The binder covers a patch of beta strands and loops, with a little helix, where aromatic and aliphatic side chains lie among lysines. This surface belongs to Rpo8, a subunit of the DNA-directed RNA polymerase of Caldisphaera, and the binder is an antibody Fv.

Target sequence: MINIEAEVKEIIQSKLQGAKIVNASNGNTQIYFDLVQDMIKISEKDKIQIVIDENKPENLDIYDFCGHGYLVKPEEESRITILSLWGIIFQFEPPLGLKENTKYYLCLRKI

Starting antibody: VH: EVQLVESGGGLVQPGGSLRLSCAASGYTISDDAIHWVRQAPGKGLEWIGGIDPEFGYTIFSPKFKGRFTISADTSKNTAYLQMNSLRAEDTAVYYCAREGEDYGFDYWGQGTLVTVSS VL: DIQMTQSPSSLSASVGDRVTITCRASSSKGFNNFHWYQQKPGKAPKLLIYSDSKLESGVPSRFSGSRSGTDFTLTISSLQPEDFATYYCQQNDFLPFLLTFGQGTKVEIK

Structure prediction before any mutation:
Amino acid sequence: MINIEAEVKEIIQSKLQGAKIVNASNGNTQIYFDLVQDMIKISEKDKIQIVIDENKPENLDIYDFCGHGYLVKPEEESRITILSLWGIIFQFEPPLGLKENTKYYLCLRKI
Amino acid sequence: EVQLVESGGGLVQPGGSLRLSCAASGYTISDDAIHWVRQAPGKGLEWIGGIDPEFGYTIFSPKFKGRFTISADTSKNTAYLQMNSLRAEDTAVYYCAREGEDYGFDYWGQGTLVTVSS
Amino acid sequence: DIQMTQSPSSLSASVGDRVTITCRASSSKGFNNFHWYQQKPGKAPKLLIYSDSKLESGVPSRFSGSRSGTDFTLTISSLQPEDFATYYCQQNDFLPFLLTFGQGTKVEIK
Repeated sequence: MINIEAEVKEIIQSKLQGAKIVNASNGNTQIYFDLVQDMIKISEKDKIQIVIDENKPENLDIYDFCGHGYLVKPEEESRITILSLWGIIFQFEPPLGLKENTKYYLCLRKI
Repeated sequence: EVQLVESGGGLVQPGGSLRLSCAASGYTISDDAIHWVRQAPGKGLEWIGGIDPEFGYTIFSPKFKGRFTISADTSKNTAYLQMNSLRAEDTAVYYCAREGEDYGFDYWGQGTLVTVSS
Repeated sequence: DIQMTQSPSSLSASVGDRVTITCRASSSKGFNNFHWYQQKPGKAPKLLIYSDSKLESGVPSRFSGSRSGTDFTLTISSLQPEDFATYYCQQNDFLPFLLTFGQGTKVEIK
């Protein structure tokens, strides 16, 4: 299980899908993700938690968003982690050490 | 054996609505995303959107956002495409497809024809 | 906006010919993967190649895919009678997510 806590640094308006892109960090990890409608209510300087695991979390009710998906490319190629949850993209720099051909749950909440 | 079967196609007048079904068997739809793709007569493939049936989140091609919606009923192992305000240019064969690794679509239904005509 | 230009739009070939179909993305603002599909008249598309060059299970080894930058190539090393079909490339791009199909290449018997 991977557990990352970070602060929202900026929220960028995307023209292509009417969605937003969130940048969050904790000084060690930079995070970018698509912010889709009703996913989570956050603003700049909010604190967030992201949990990533092969196994479904026991208590889904505490999270604002959960998805289930795969790495888009090998981390050696991209030099980052790109996790896609049915088209909702999460990026992590530096790589988290996730495996190809393995499905991961990603859960997100405001803390 | 994984199978997807589309249904609900037919003749509909302009301005009308139609709901297509994608019934899955051989796997549980909450395990893998379902996408909708259409093909107008004599034309190429066009991605409409997809759904994560486990959590109900959807994505759409910008072209279809607002007129079409995608849903799923995991108890029936079925995804749906709701099409509203139909126009003649929406005449096409509509496929559902299962998302495989890296967003390649590894299983497709046979398609269902939707004809929008007076 | 990302556009997929697939070429040629059609070609005529004989059994045993080497066939090459090219797909070019106009640009990508993120990482992407490319896939190839075969579609016969009246049938659903069938996945041939995924993730640029990986051969889908059950697909003959005469099919291969390769990538050089934004240029993606499907090659049929020795065309067989069952290979007369229309071929589509697909790109999935990220940030934001978008799936796009090429316009198709019809391979006809000469």

Each chain is numbered sequentially, and the baseline is the best design so far. All structures and binding effects here are computed, not measured, and may be mistaken.

## Heavy 33 and light 31

Heavy Ala33 to Arg comes with light Phe31 to Met. The starting design has no reliable pose, so their original contacts are unknown. Which way does predicted affinity move? Downward. The variant has no dependable pose either, leaving the drop unexplained.

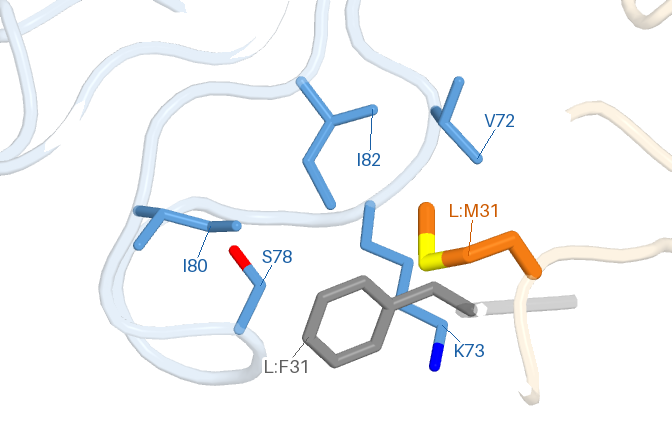
Light Phe31 to Met near target Val72, Lys73 and Ile82, with the old side chain gray, the new orange and target residues blue. The close-ups each come from a single predicted structure, whose polar contacts are dashed; the text follows the consensus of the predictions, so the two can differ.

## Light 94

Light Phe94 to Trp enlarges a CDR-L3 ring whose partners are unknown. Does it bind more tightly? No, predicted binding is weaker. The pose remains too uncertain to say why.

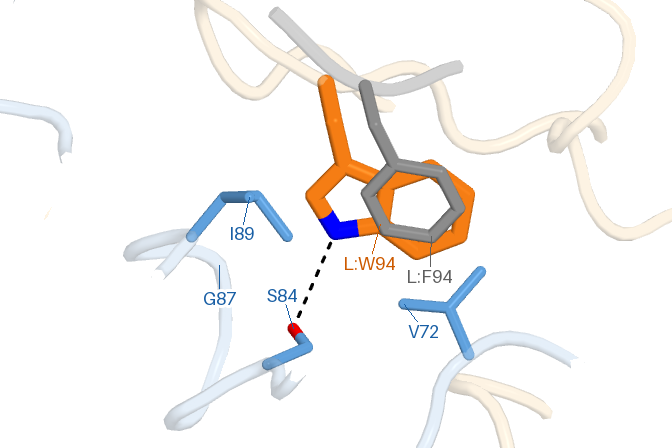
Light Phe94 to Trp near target Val72, Ser84 and Ile89.

## Heavy 33 and light 94

Heavy Ala33 to Tyr joins light Phe94 to Val, again without known starting contacts. Is this a poorer binder? No, it is predicted to be about equivalent. Tyr33 hydrogen-bonds to the backbone of target His68 and packs on target Trp86, while Val94 meets target Ile89. A defined pose need not bring a gain.

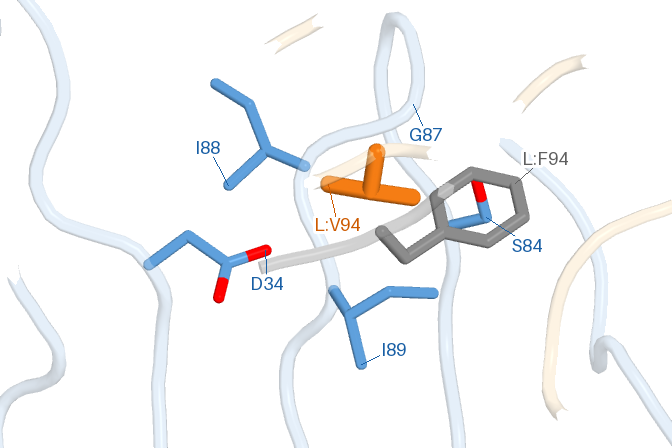
Light Phe94 to Val near target Ser84, Gly87 and Ile89.

## Light 31

Light Phe31 to Val shrinks a CDR-L1 residue with no established partners. Stronger candidate or weaker? Neither, the prediction suggests. The pose stays unresolved, and the starting design remains the baseline.

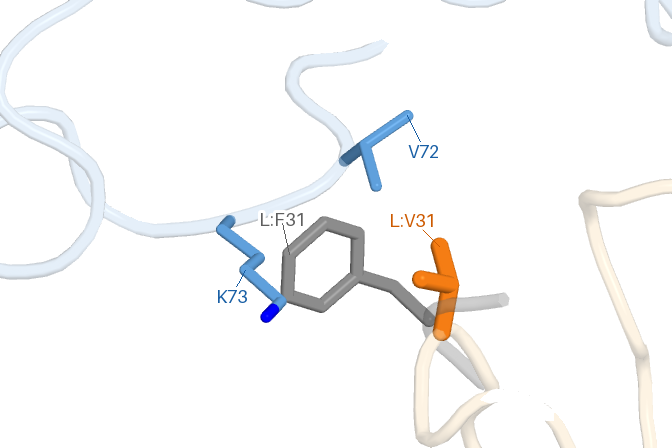
Light Phe31 to Val near target Val72 and Lys73.

## Heavy 57, light 31 and light 33

Heavy Tyr57 to Ser, light Phe31 to Tyr and light Asn33 to Thr all alter that unplaced design. Do they strengthen or weaken the complex? They strengthen it greatly in the prediction, and become the baseline.

Tyr31 packs on target Lys73 and Ile82. Ser57 only grazes target Phe65 and Ile88, as Thr33 does target Val72 and Lys73. Tyrosine may suit a partly exposed site, offering a ring and a polar tip, but no mutation can be credited alone.

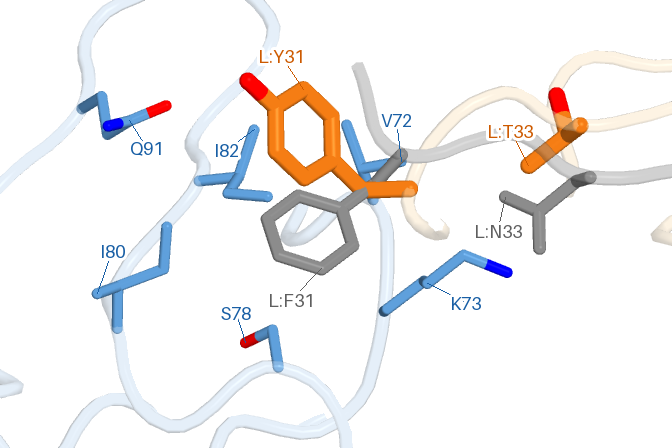
Light Phe31 to Tyr and Asn33 to Thr near target Val72, Lys73 and Ile82.

## Heavy 52

Heavy Asp52 to Ser changes a CDR-H2 residue that hydrogen-bonds to target His68 and packs on target Trp86. Where does affinity go? Sharply down, by prediction. Serine keeps the packing but loses the bond, and heavy Ser30 and Glu54 also lose His68. The carboxylate probably anchors this region.

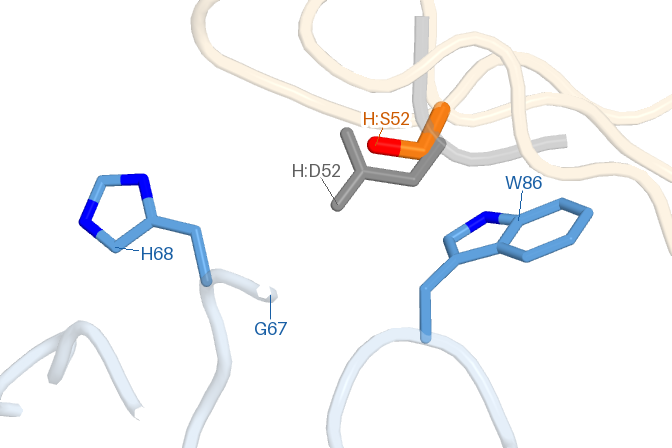
Heavy Asp52 to Ser beside target His68 and Trp86.

## Heavy 32

Heavy Asp32 to Glu lengthens a CDR-H1 residue that just brushes target Trp86. Is binding tighter? No, it is computed to be weaker. Glu32 forms a salt bridge with target Lys103, and heavy Glu54 reaches target Tyr105, but heavy Ser30, Asp52 and Glu54 lose contacts with target His68. That exchange apparently costs more than it earns.

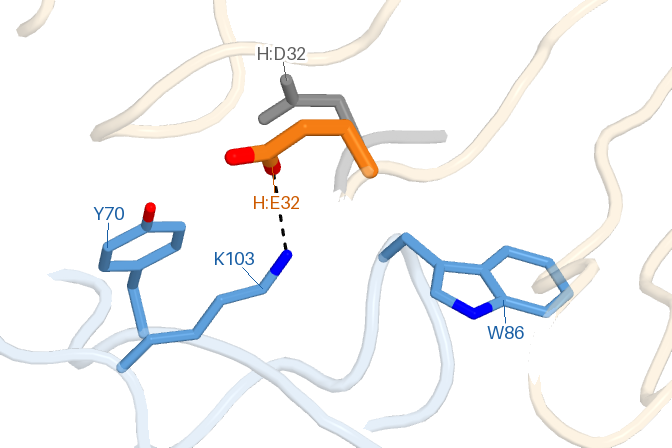
Heavy Asp32 to Glu near target Tyr70, Trp86 and Lys103.

## Light 33, 95 and 97

The mutations are light Thr33 to Asp, Leu95 to Ser and Phe97 to Val. Thr33 skims target Val72 and Lys73, Leu95 packs on target Ile21, Tyr32, Phe33, Ile89 and Gln91, and Phe97 rests on target Gly87 while its backbone bonds to target Asp34. Is the variant a poorer binder? Yes, far poorer in the model. No reliable pose survives, plausibly because CDR-L3 loses hydrophobic bulk, though the three effects cannot be separated.

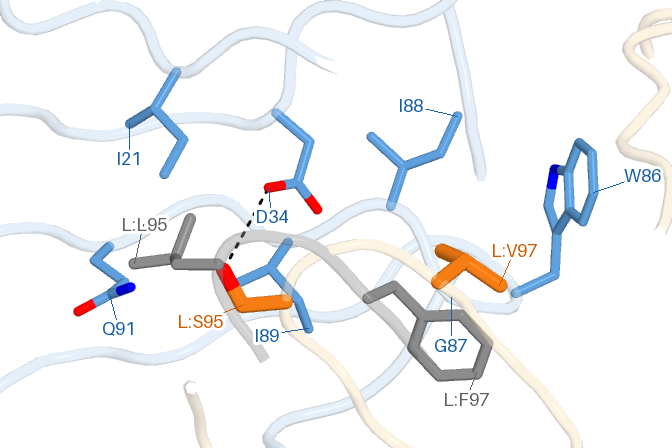
Light Leu95 to Ser and Phe97 to Val near target Ile21, Asp34, Gly87 and Ile89.

## Heavy 31

Heavy Asp31 to Glu alters a residue whose backbone hydrogen-bonds to target Lys103. Would it be a stronger or weaker candidate? It seems equivalent by prediction, so the baseline stands. The bond persists, presumably because it does not depend on side-chain length.

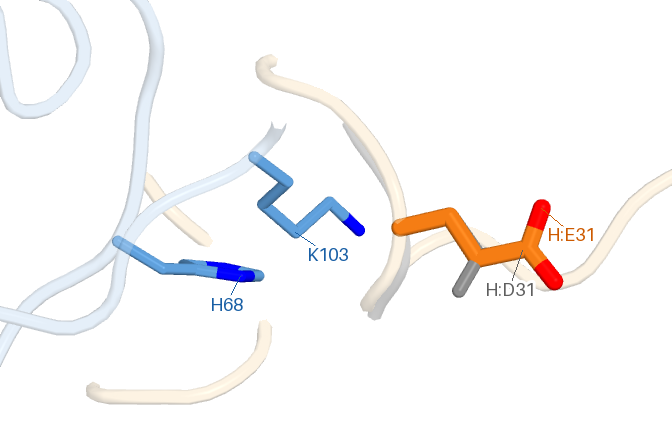
Heavy Asp31 to Glu near target His68 and Lys103.

## Heavy 102

Heavy Asp102 to Met replaces a CDR-H3 acid with no steady target contact. Does this strengthen or weaken the modelled complex? It strengthens it, and the mutation is kept.

Met102 packs on target Tyr70 and Asn101 and bonds to Tyr70 through its backbone. The pose shifts: heavy Glu99 gains a hydrogen bond to target Trp86, while heavy Ser30 and Asp31 lose their backbone bonds to the target. A flexible nonpolar chain probably suits the tyrosine ring better than a charge does.

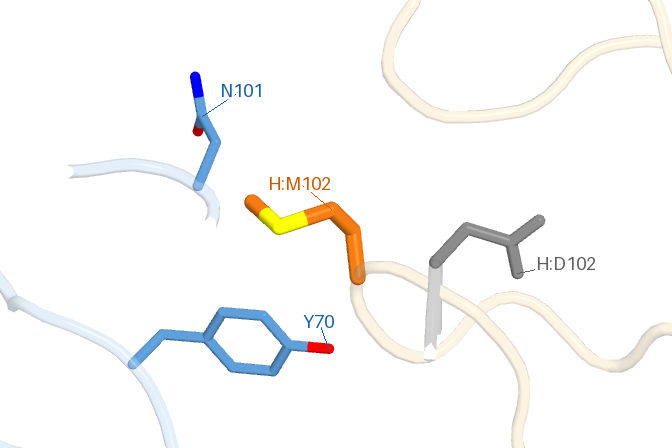
Heavy Asp102 to Met beside target Tyr70 and Asn101.

## Heavy 59 and 103

Heavy Ile59 to Met accompanies heavy Tyr103 to Ile. Both original residues pack on target Trp86, and Tyr103 also on target Tyr70. Which way does affinity shift? Steeply downward, the model says.

Met59 keeps Trp86 and adds target Val36 and Ile88, but Ile103 merely grazes target Ser84 and Gly87. The pose moves and heavy Glu99 loses its Trp86 bond. The missing ring is a likely cause, though untested alone.

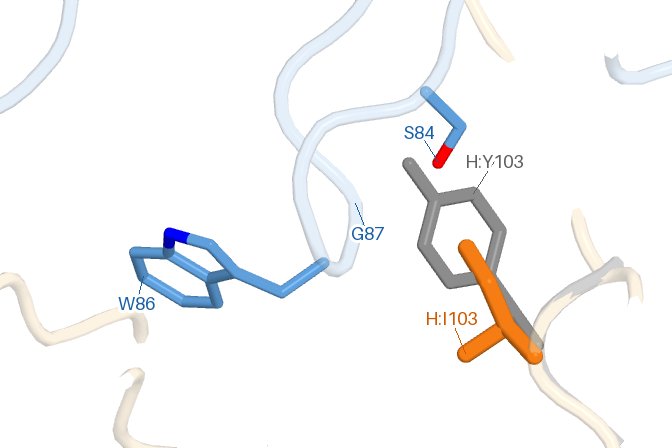
Heavy Tyr103 to Ile near target Ser84, Trp86 and Gly87.

## Heavy 33 and 55

Heavy Ala33 to Lys is paired with heavy Phe55 to Ile. Ala33 touches target Trp86, and Phe55 covers target Lys56, Leu60, Cys66, Gly67 and Tyr105. Does the variant bind more tightly? No, predicted binding is much weaker.

Lys33 keeps Trp86 and bonds to the backbone of target His68, while Ile55 scarcely reaches Cys66 in a shifted pose. Lost aromatic packing may be responsible, but a buried positive charge could also contribute.

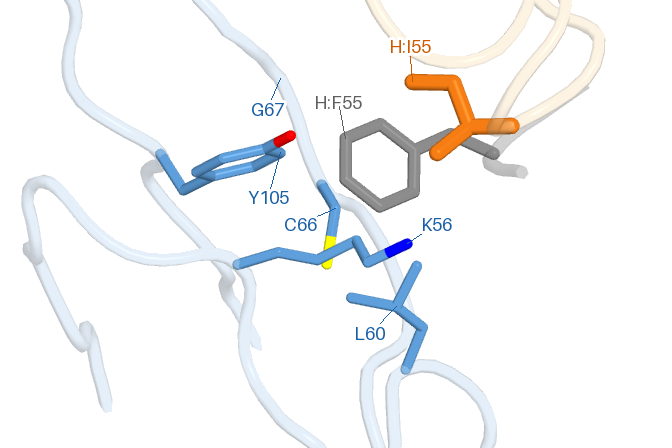
Heavy Phe55 to Ile near target Lys56, Leu60, Cys66 and Tyr105.

## Light 97

Light Phe97 to Val now comes alone, at a ring that packs on target Trp86. Is this a poorer binder? Yes, it is expected to be far poorer. Valine still touches Trp86, but heavy Glu99 loses its bond there and heavy Phe55 leaves target Leu60. The larger ring seems to brace the wider interface.

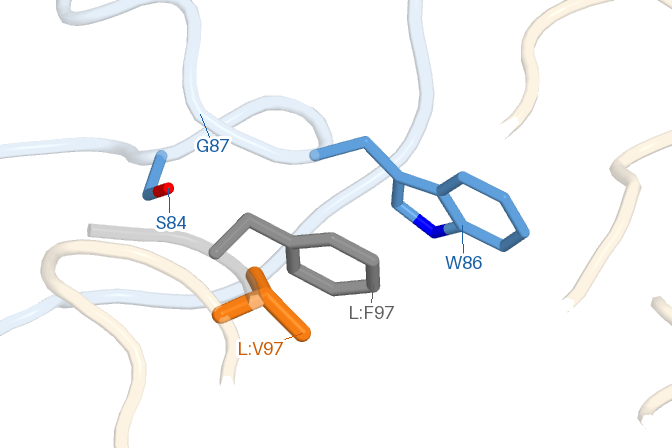
Light Phe97 to Val beside target Trp86 and Gly87.

## Heavy 101 and light 30

Heavy Glu101 to Ile comes with light Gly30 to Glu. Glu101 lightly touches target Tyr70, and Gly30 has no steady partner. A stronger or weaker candidate? Stronger, by prediction, and both mutations enter the baseline.

Ile101 packs on target Asn101, which also gains a hydrogen bond from light Ser51. Heavy Gly100 takes over the backbone bond to Tyr70, while light Phe94 and Leu95 each lose a contact. Glu30 makes no lasting contact, so the new packing is the likelier contributor, though neither mutation is isolated.

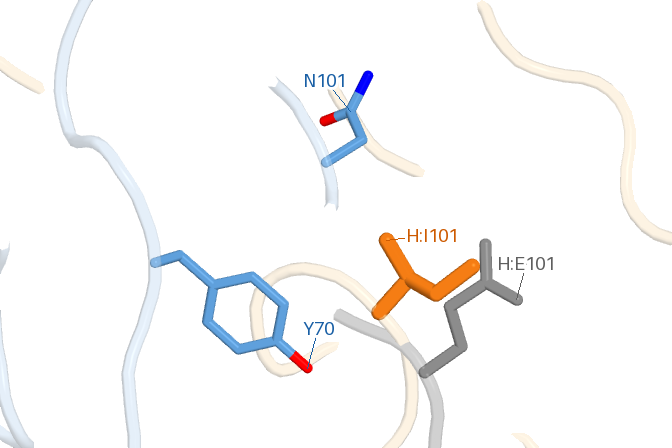
Heavy Glu101 to Ile near target Tyr70 and Asn101.

## Light 54

Light Lys54 to Tyr changes a CDR-L2 residue at the fringe of target Asn101. Does it strengthen or weaken the complex? It weakens it, as modelled. Tyr54 packs on target Pro74, but the pose shifts. Heavy Glu54 replaces heavy Asp52 at target His68, and heavy Asp31 loses its salt bridge with target Lys56. The peripheral gain apparently fails to repay these losses.

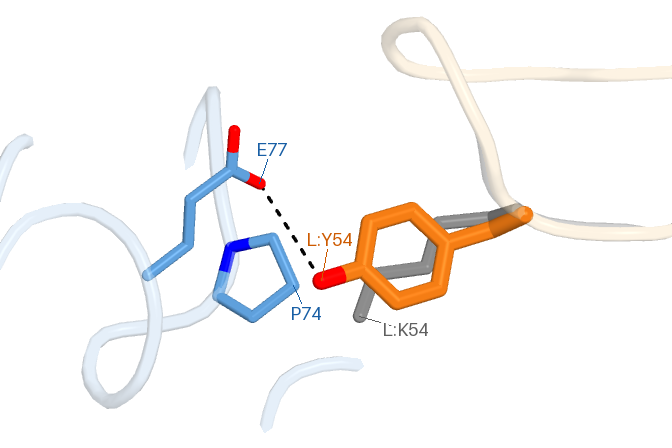
Light Lys54 to Tyr near target Pro74 and Glu77.

## What the target wants

The best design carries heavy Ser57, Ile101 and Met102 with light Glu30, Tyr31 and Thr33. It has a confident modelled interface and is predicted to bind far better than the start.

Its sequence: VH: EVQLVESGGGLVQPGGSLRLSCAASGYTISDDAIHWVRQAPGKGLEWIGGIDPEFGSTIFSPKFKGRFTISADTSKNTAYLQMNSLRAEDTAVYYCAREGIMYGFDYWGQGTLVTVSS VL: DIQMTQSPSSLSASVGDRVTITCRASSSKEYNTFHWYQQKPGKAPKLLIYSDSKLESGVPSRFSGSRSGTDFTLTISSLQPEDFATYYCQQNDFLPFLLTFGQGTKVEIK

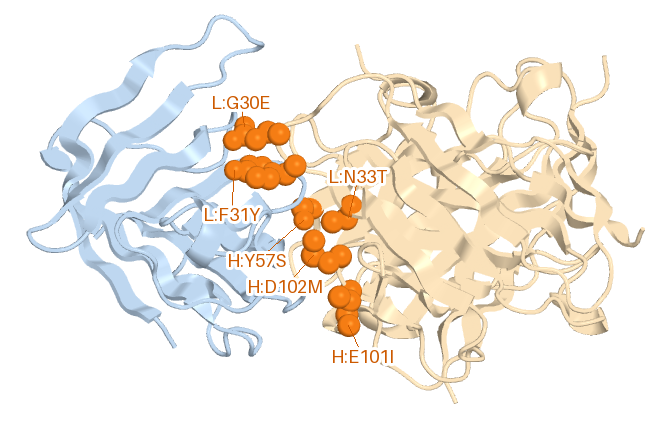
The final complex, with the target pale blue, the binder pale orange and mutated side chains as orange spheres.

The predictions favor enclosing target Trp86, with aromatic rings at light 97 and probably heavy 103, and a hydrogen bond from heavy Glu99. They favor aspartate at heavy 52 for target His68, and nonpolar chains at heavy 102 and probably 101 against target Tyr70 and Asn101. Heavy Phe55 covers the patch around target Leu60, and light Tyr31 lies on target Val72 and Lys73, although neither is tested alone in a settled pose. Heavy Asp31, Asp32 and Glu54 supply acids for target Lys56 and Lys103.

The predictions discourage shrinking the interface rings, lengthening heavy Asp32, or adding edge contacts at the expense of the bond from heavy Asp52 to target His68.